Q: What is the target?

A: A MoaD/ThiS family protein from Solidesulfovibrio, possibly just one domain of it. The binder is an antibody Fv.

Q: Here is the target sequence: MSRAVSVRLLAGLARQAASAPPDGRLDLADGETVASLAARCGVDPAAVGTVLVNGRAAGPEVRLAPGDDVVFVPPITGG

And the starting design: VH: DVQLQESGPSLVKPSQTLSLTCSVTGDSITSKGWSWIRKFPGNRLEYMGYVRSKEDFHYNPSLKSRISITRDTSKNQYYLDLNSVTTEDTATYYCANDNLKYWGQGTLVTVSA VL: DIVLTQSPATLSVTPGNSVSLSCRASQSILELVHWYQQKSHESPRLLIKYASTLLSGIPSRFRGRGRGTRFRLSINSVETEDFGMYFCQQVATLNPTFGGGTKLEIK

The predicted pose of the binder on its target:
């Protein structure tokens, strides 16, 4: 059963993600949300500024579907 | 894989509603987001909006309340309605998936008296 | 809205030479920029996502770089099929916006 999502951790988030999949794909647990996916990847929610699901900002409660492209973005600072 | 095809009128009169259909094959529309984009004469691209669900959608503020994006999951189609068009709405209209990897071929809509 | 300014508007190049296209954002957006190619009578084609990640099937002569407000798309040894329009897009906000495009044309 192909119930995977694609996960990308930008900037320094990749270093703290102790459980991030090496190929960027992770099997979707039942009822998986943005928050539960972050926890499974070992990402501290306080270190995340924004999460993108298929290129769109999504809150921690948003449920994920097979084939979603999830990107964890640290807080954006002025440049 | 996923294929998208726009259909609808090529000519619309000012003040009317422009209505377009995107037919999707190769994937179900029910669990994913779907977008409309347009390209004006002169090569300017404008993101118009997307729909994923009743609670998960977005419209470009520049289109204000003129735009509506809806879907019919039984037909695997989604729709663009743009009200009160003017000649400034003349453009090629594209449907695309939410991460903009898959695009339709585009349909030119001319708004002219 | 975040404004993306692309330069130059037109870039003339002889095939075999390399080019670099510029995209500047009005505020910092990390690496949240995508690049598209659009040839005449075709739909836009996504080349690069998140500033530097090349999509599968895109030739390795394309490379993206940048972070913050300044982004570049490079094409090493331009080929004749590369001529067309190139657009950057910011994806940091709910209303993603495109740059005005750079036309890459034969010199």
């Amino acid at each position: 059963m192909s119930r995977a999502v694609s996960v990308r951790l930008l900037a320094g988030l990749a270093r703290q993600a102790a459980s991030a999949p090496p190929d960027g794909r992770l099997d979707l647990a039942d009822g998986e949300t943005v928050a539960s996916l972050a926890a499974r990847c070992g990402v501290d929610p306080a270190a995340v500024g924004t999460v993108l699901v298929n290129g769109r900002a999504a809150g921690p409660e948003v449920r994920l579907a097979p084939g979603d492209d999830v990107v964890f973005v640290p807080p954006i600072t002025g440049g | 894989d996923v294929q998208l095809q726009e259909s609808g009128p090529s000519l619309v009169k000012p003040s009317q509603t422009l209505s377009l259909t995107c037919s999707v094959t190769g994937d179900s529309i029910t669990s994913k987001g779907w977008s409309w984009i347009r390209k004006f004469p002169g090569n300017r691209l404008e993101y118009m909006g997307y729909v994923r669900s009743k609670e998960d959608f977005h419209y470009n503020p520049s289109l204000k309340s003129r735009i509506s994006i809806t879907r019919d999951t039984s037909k695997n189609q989604y729709y663009l309605d743009l009200n009160s068009v003017t000649t400034e709405d003349t453009a090629t209209y594209y449907c695309a998936n939410d991460n903009l990897k898959y695009w339709g071929q585009g349909t030119l809509v001319t708004v002219s008296a | 809205d975040i404004v993306l300014t692309q330069s130059p508007a037109t870039l003339s190049v002889t095939p075999g030479n390399s080019v670099s296209l510029s995209c500047r954002a009005s505020q910092s957006i990390l690496e949240l920029v995508h690049w598209y190619q659009q040839k005449s009578h075709e739909s836009p084609r996504l080349l690069i996502k998140y500033a530097s990640t090349l999509l599968s099937g895109i030739p390795s002569r394309f490379r993206g770089r940048g972070r913050g407000t300044r982004f570049r798309l490079s094409i090493n040894s331009v080929e004749t099929e590369d001529f067309g329009m190139y657009f950057c897009q910011q994806v940091a906000t709910l209303n993603p916006t495109f740059g005005g495009g750079t036309k890459l044309e034969i010199k």

Where is the site?

A: It spans strand residues, including Arg8, Leu52, Asp69 and Val71, and loops carrying Leu10, Asn54, Arg56, Asp68 and Ile76. Numbering is sequential along each chain; antibody residues are marked VH or VL, and unmarked ones are the target's. All structures and binding changes here are computed, not measured.

Q: Should I expect VH aspartate 98 to leucine, with VL leucine 30 to tyrosine, to leave binding intact or change it?

A: Change it for the worse, by prediction. VH Asp98 hydrogen-bonds to Asn54, which a leucine side chain cannot do, and VL Leu30 rests against Pro74 and Ile76. The mutant has no reliable pose, and either substitution could be responsible. The start remains the working design.

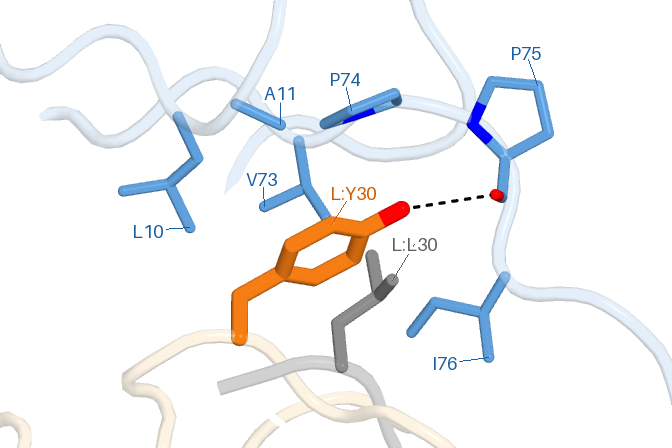
VL leucine 30 to tyrosine near Pro74 and Ile76, with the old side chain gray, the new orange and target residues blue. Dashes in these pictures mark polar contacts in a single prediction; only those that persist from model to model count as bonds in the text.

Q: How is binding affected by VL leucine 94 to lysine?

A: It isn't, really, in the prediction. The leucine grazes Arg56, while the lysine lies against Ala57 and finds no charged partner. It is not kept.

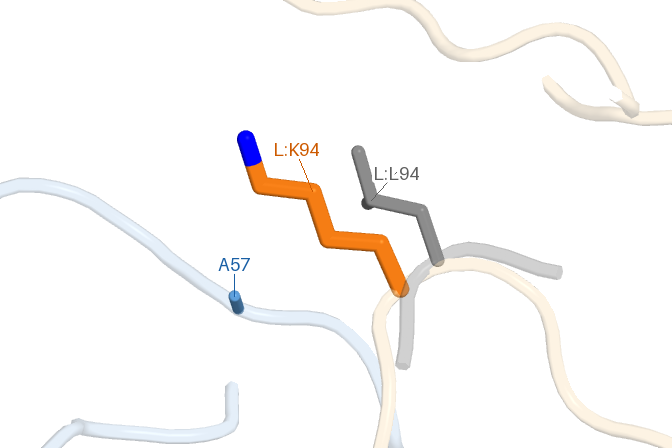
VL leucine 94 to lysine, with Ala57.

Q: What does VL alanine 92 to isoleucine do?

A: It weakens predicted binding and is dropped. The alanine has no consistent target contact, and the mutant cannot be placed with confidence, so contacts offer no explanation.

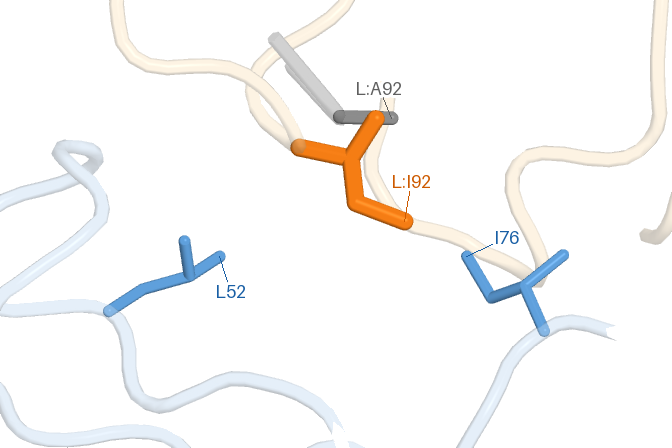
VL alanine 92 to isoleucine, with Leu52 and Ile76.

Q: Would VL lysine 49 to arginine, with VL proline 96 to tyrosine, be worth keeping?

A: No, predicted binding declines. VL Lys49 forms a salt bridge with Asp69, and VL Pro96 sits against Arg56. Arginine preserves the charge, whereas tyrosine replaces a compact, rigid residue with a bulky one, but the mutant's pose is uncertain and the two effects cannot be separated.

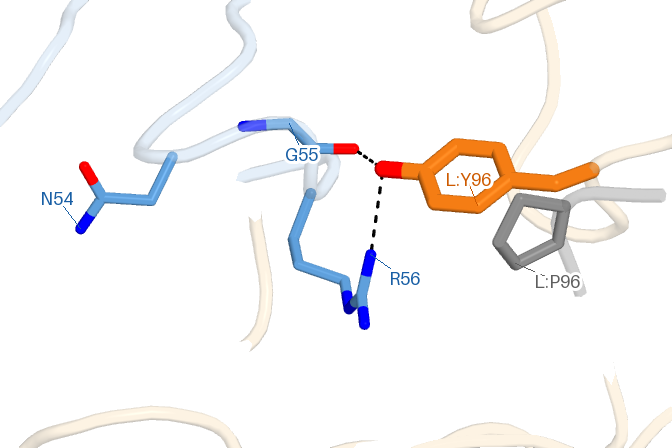
VL proline 96 to tyrosine, with Asn54, Gly55 and Arg56.

Q: Does VL threonine 53 to glutamate improve complementarity?

A: Yes, modelled binding improves. In CDR-L2, a hydrogen bond to Arg8 becomes a salt bridge, and that charge pairing probably explains the gain. Elsewhere, VH Tyr50 takes over from VH Tyr47 in hydrogen-bonding to Arg56, and VL Leu30 loses Ile76. This becomes the working design.

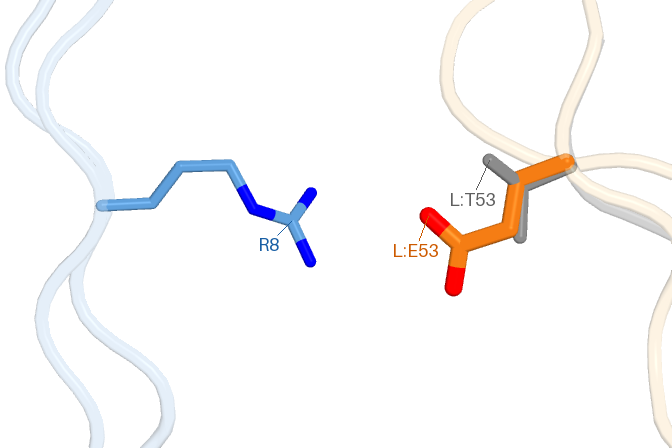
VL threonine 53 to glutamate beside Arg8, with the old binder laid onto the new pose.

Q: Should I expect VH asparagine 99 to alanine, with VL valine 91 to isoleucine, to change binding?

A: Yes, for the better, as predicted. Both old residues only skim the target. Now VH Ala99 fits against Asn54, and the longer VL Ile91 makes hydrophobic contact with Leu52. VH Tyr47 regains Arg56 and VL Leu30 regains Ile76, although VH Arg52 loses its salt bridge to Asp68. Snugger CDR3 packing seems to help, with neither substitution credited alone. Both join the working design.

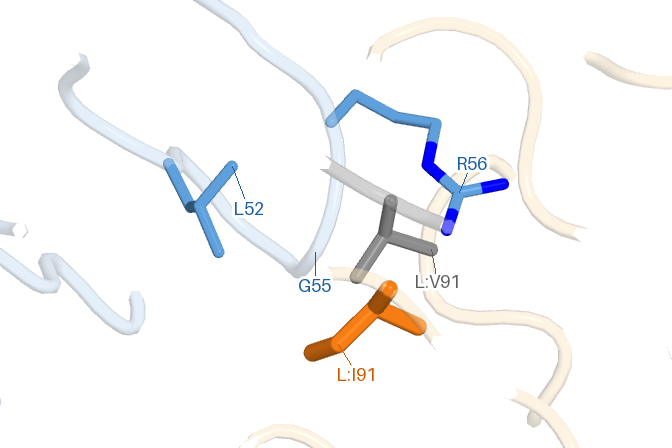
VL valine 91 to isoleucine, with Leu52, Gly55 and Arg56.

Q: How is binding affected by VH serine 53 to asparagine, with VL alanine 92 to isoleucine?

A: Negatively, in the prediction, so neither stays. VH position 53 has no lasting target contact either way, while VL Ile92 presses on Ile76, which the alanine only brushes. Arg56 gains salt bridges to VH Asp56 and VH Asp98, but loses VH Tyr47 and has the like-charged VH Arg52 nearby.

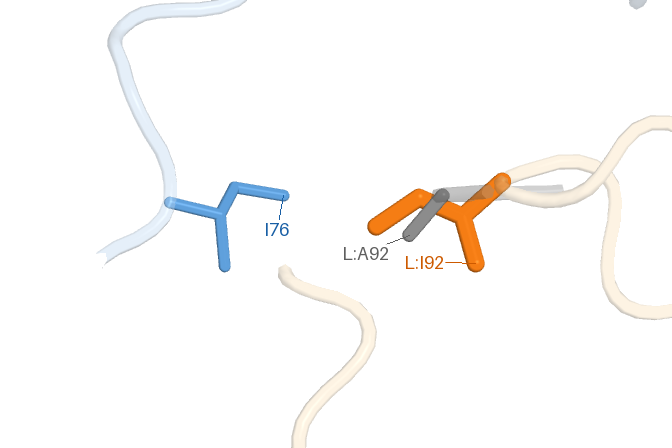
VL alanine 92 to isoleucine, with Ile76.

Q: What do VL alanine 92 to leucine and VL proline 96 to phenylalanine do together?

A: They weaken predicted binding sharply and are discarded. The original residues lightly touch Ile76 and Arg56, respectively, and the mutant has no dependable pose. CDR-L3 may lack room for the added bulk.

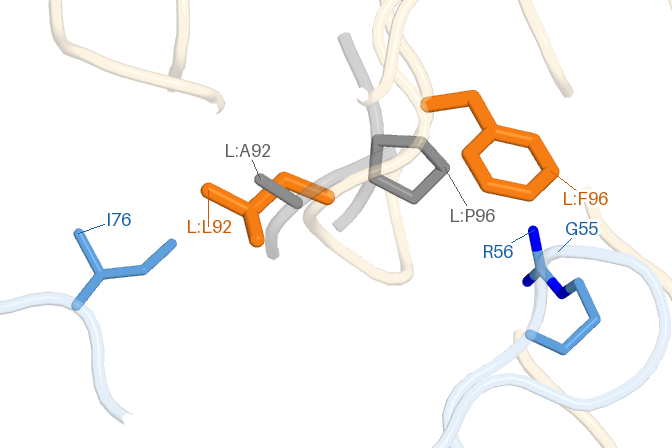
VL proline 96 to phenylalanine and VL alanine 92 to leucine, with Gly55, Arg56 and Ile76.

Q: Would VL serine 28 to asparagine be worth keeping?

A: Not especially; computed binding barely changes. Both small polar residues only graze Ile76, suggesting a peripheral position. Serine stays.

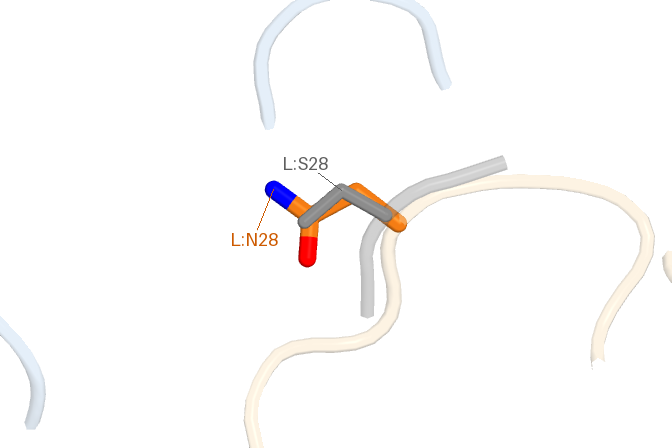
VL serine 28 to asparagine, with no target residue close enough to draw.

Q: Does VL alanine 92 to isoleucine, alone on the current working design, improve complementarity?

A: No, predicted binding worsens. A glancing contact with Ile76 becomes real packing, with no other contact gained or lost, so the contacts don't explain the decline. Still, every mutant that enlarges this residue fares worse, and alanine stays.

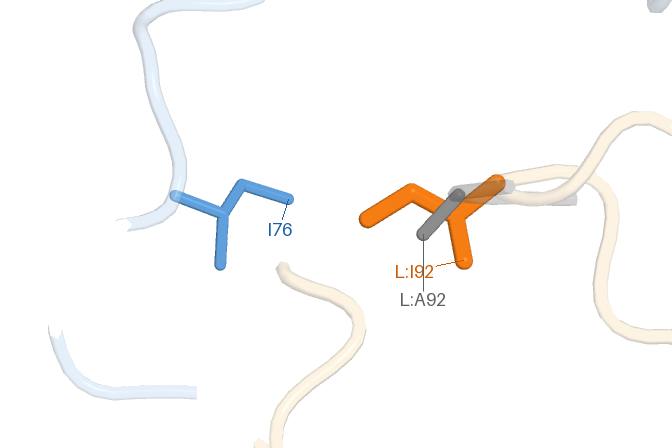
VL alanine 92 to isoleucine, with Ile76.

Q: Should I expect VH tyrosine 50 to arginine, with VH leucine 100 to glutamate, to leave binding intact?

A: No, expect a change for the worse. VH Arg50 keeps the tyrosine's packing on Arg56 and hydrogen bond to the Ala57 backbone, though it puts positive charges together. VH Glu100 forms a salt bridge with Arg56, which the leucine hardly reaches. But VH Asp98 lets go of Asn54, a loss that may outweigh the new bridge. Neither is kept.

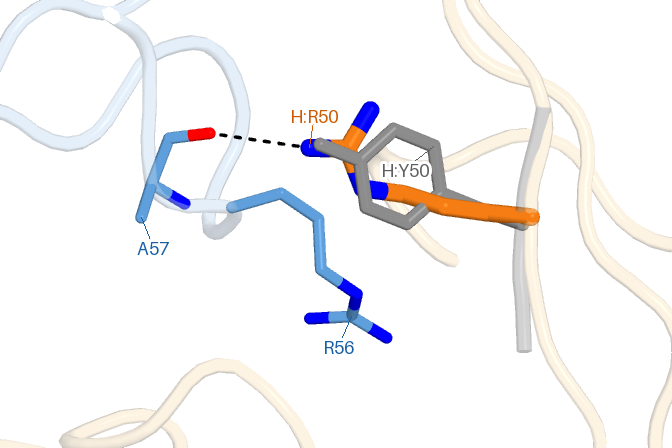
VH tyrosine 50 to arginine, with Arg56 and Ala57.

Q: How is binding affected by VH aspartate 98 to glutamate, with VL leucine 32 to asparagine?

A: Very negatively, by prediction, and both are dropped. Glutamate lengthens the side chain that hydrogen-bonds to Asn54, while asparagine puts a polar group where leucine covers Leu10 and Val73. Either could be costly, and no trustworthy pose emerges.

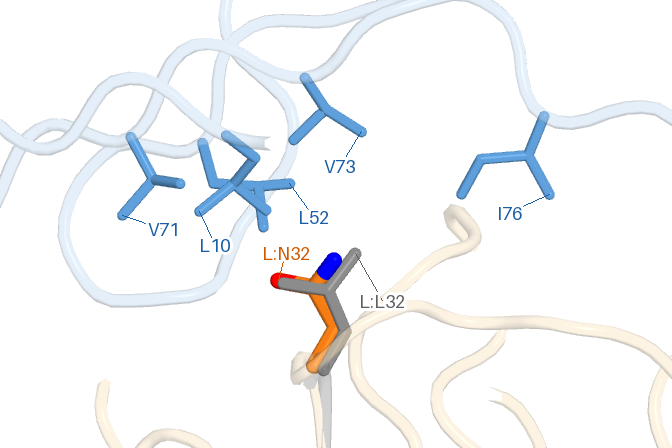
VL leucine 32 to asparagine near Leu10 and Val73, with the mutant laid onto the earlier design's pose.

Q: What do VH arginine 52 to proline and VH alanine 99 to isoleucine do?

A: They greatly weaken modelled binding, so the working design stands. VH Arg52 lightly touches Val53, Arg56, Ala57, Ala58 and Val62; proline holds none of these. VH Ile99 contacts Asn54 as alanine does. Proline might distort CDR-H2, or isoleucine might crowd CDR-H3.

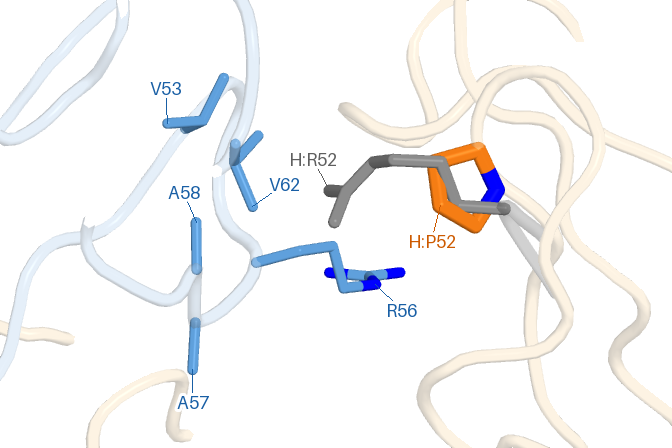
VH arginine 52 to proline, with Val53, Arg56, Ala57, Ala58 and Val62.

Q: Would VL isoleucine 91 to tyrosine be worth keeping?

A: No, predicted binding declines steeply. The tyrosine lies against Gly55 instead of Leu52. VH Arg52 gains a salt bridge with Asp68 and a hydrogen bond to the Arg63 backbone, without compensating. This spot seems to suit a branched aliphatic side chain better than a large ring.

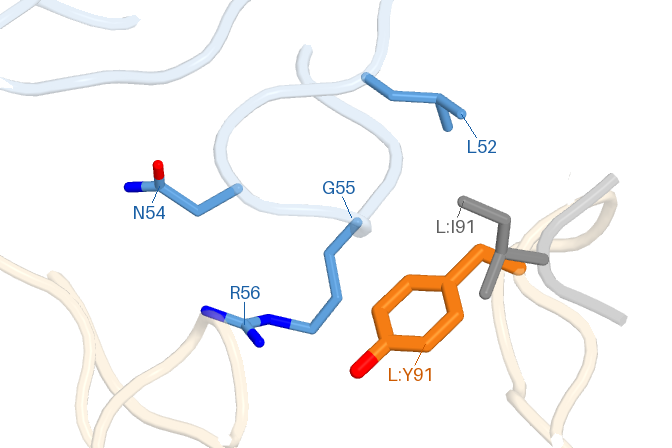
VL isoleucine 91 to tyrosine, with Leu52, Asn54, Gly55 and Arg56.

Q: Does VH tyrosine 50 to glutamate improve complementarity?

A: No, computed binding is far worse, and tyrosine stays. The glutamate and VH Asp56 both form salt bridges with Arg56, but the hydrogen bond to the Ala57 backbone disappears. VH Tyr47 also loses Arg56, and VL Ile91 loses Leu52. With both charges faring poorly at VH position 50, the aromatic ring may be what matters.

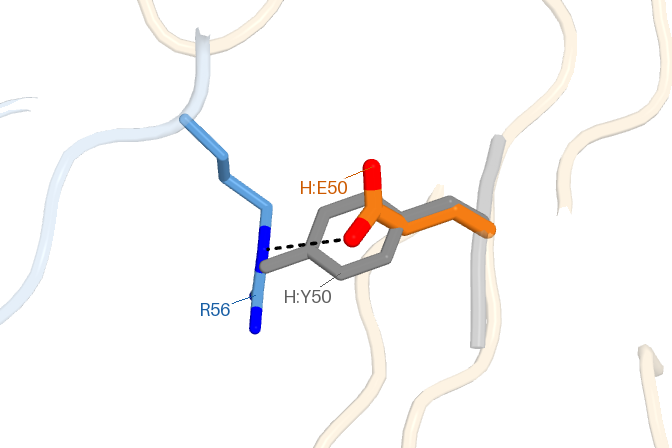
VH tyrosine 50 to glutamate beside Arg56, with the old binder laid onto the new pose.

Q: Should I expect VH lysine 32 to arginine, with VH glutamate 55 to glycine, to change binding?

A: Yes, for the better, in the prediction. The lysine in CDR-H1 has no stable contact, whereas arginine's broader charged tip pairs with Asp68 and hydrogen-bonds to the Pro66 backbone. VH Arg52 also gains a hydrogen bond to the Ala57 backbone. VH position 55 has no steady contact either way, though glycine could help indirectly. Both enter the working design.

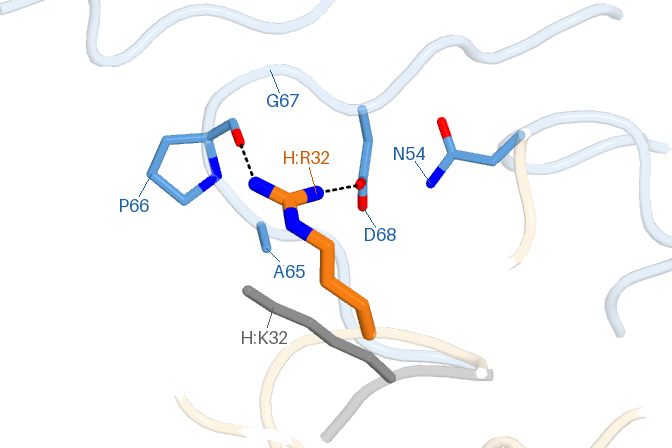
VH lysine 32 to arginine, with Asn54, Pro66 and Asp68.

Q: How is binding affected by VL tyrosine 50 to threonine?

A: Negatively, and by a wide predicted margin. The tyrosine lies across Arg8, Asp69 and Val71 and hydrogen-bonds to Asp69. Threonine is probably too short to do the same, and the mutant has no convincing pose. Tyrosine stays.

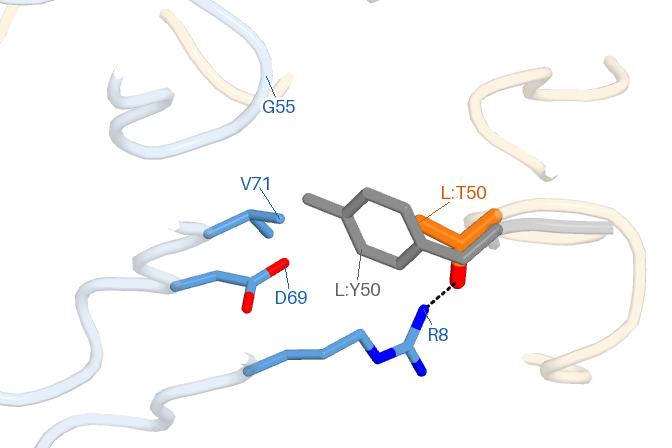
VL tyrosine 50 to threonine, with Arg8, Gly55, Asp69 and Val71.

Q: Which design is best overall?

A: The one carrying VH Arg32, Gly55 and Ala99 with VL Glu53 and Ile91. It has a confidently modelled interface and far better predicted binding than the start.

Its sequence: VH: DVQLQESGPSLVKPSQTLSLTCSVTGDSITSRGWSWIRKFPGNRLEYMGYVRSKGDFHYNPSLKSRISITRDTSKNQYYLDLNSVTTEDTATYYCANDALKYWGQGTLVTVSA VL: DIVLTQSPATLSVTPGNSVSLSCRASQSILELVHWYQQKSHESPRLLIKYASELLSGIPSRFRGRGRGTRFRLSINSVETEDFGMYFCQQIATLNPTFGGGTKLEIK

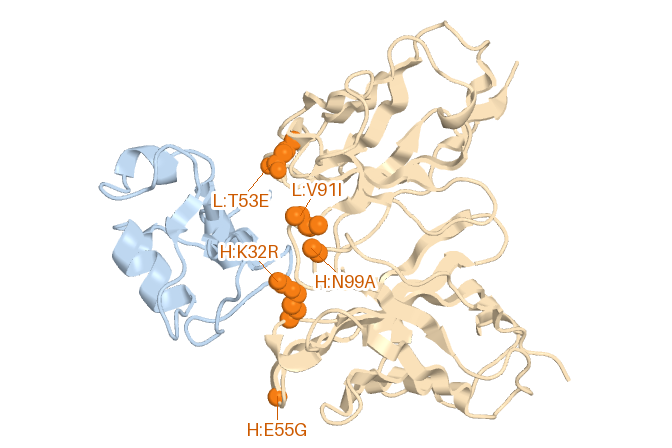
The final complex, target pale blue and binder pale orange, with side chains that differ from the start as orange spheres.

Q: What does this target want from a binder?

A: The predictions favor opposite charges at particular places: VL Glu53 for Arg8, VL Lys49 for Asp69 and VH Arg32 for Asp68. They favor tyrosines at VL 50, across the strands, and at VH 47 and 50, around Arg56. Asn54 is served by the short acid VH Asp98 and the small VH Ala99, while VH Arg52 hydrogen-bonds to the neighboring loop backbone. Aliphatic side chains suit VL 30, 32 and 91, facing Leu10, Leu52, Val73, Pro74 and Ile76.

They disfavor enlarging VL Ala92, putting tyrosine at VL 91, shrinking VL Tyr50 and, on paired substitutions only, putting aromatics at VL 96. They also disfavor trading established contacts for salt bridges to Arg56: every mutant that gains one has weaker predicted binding.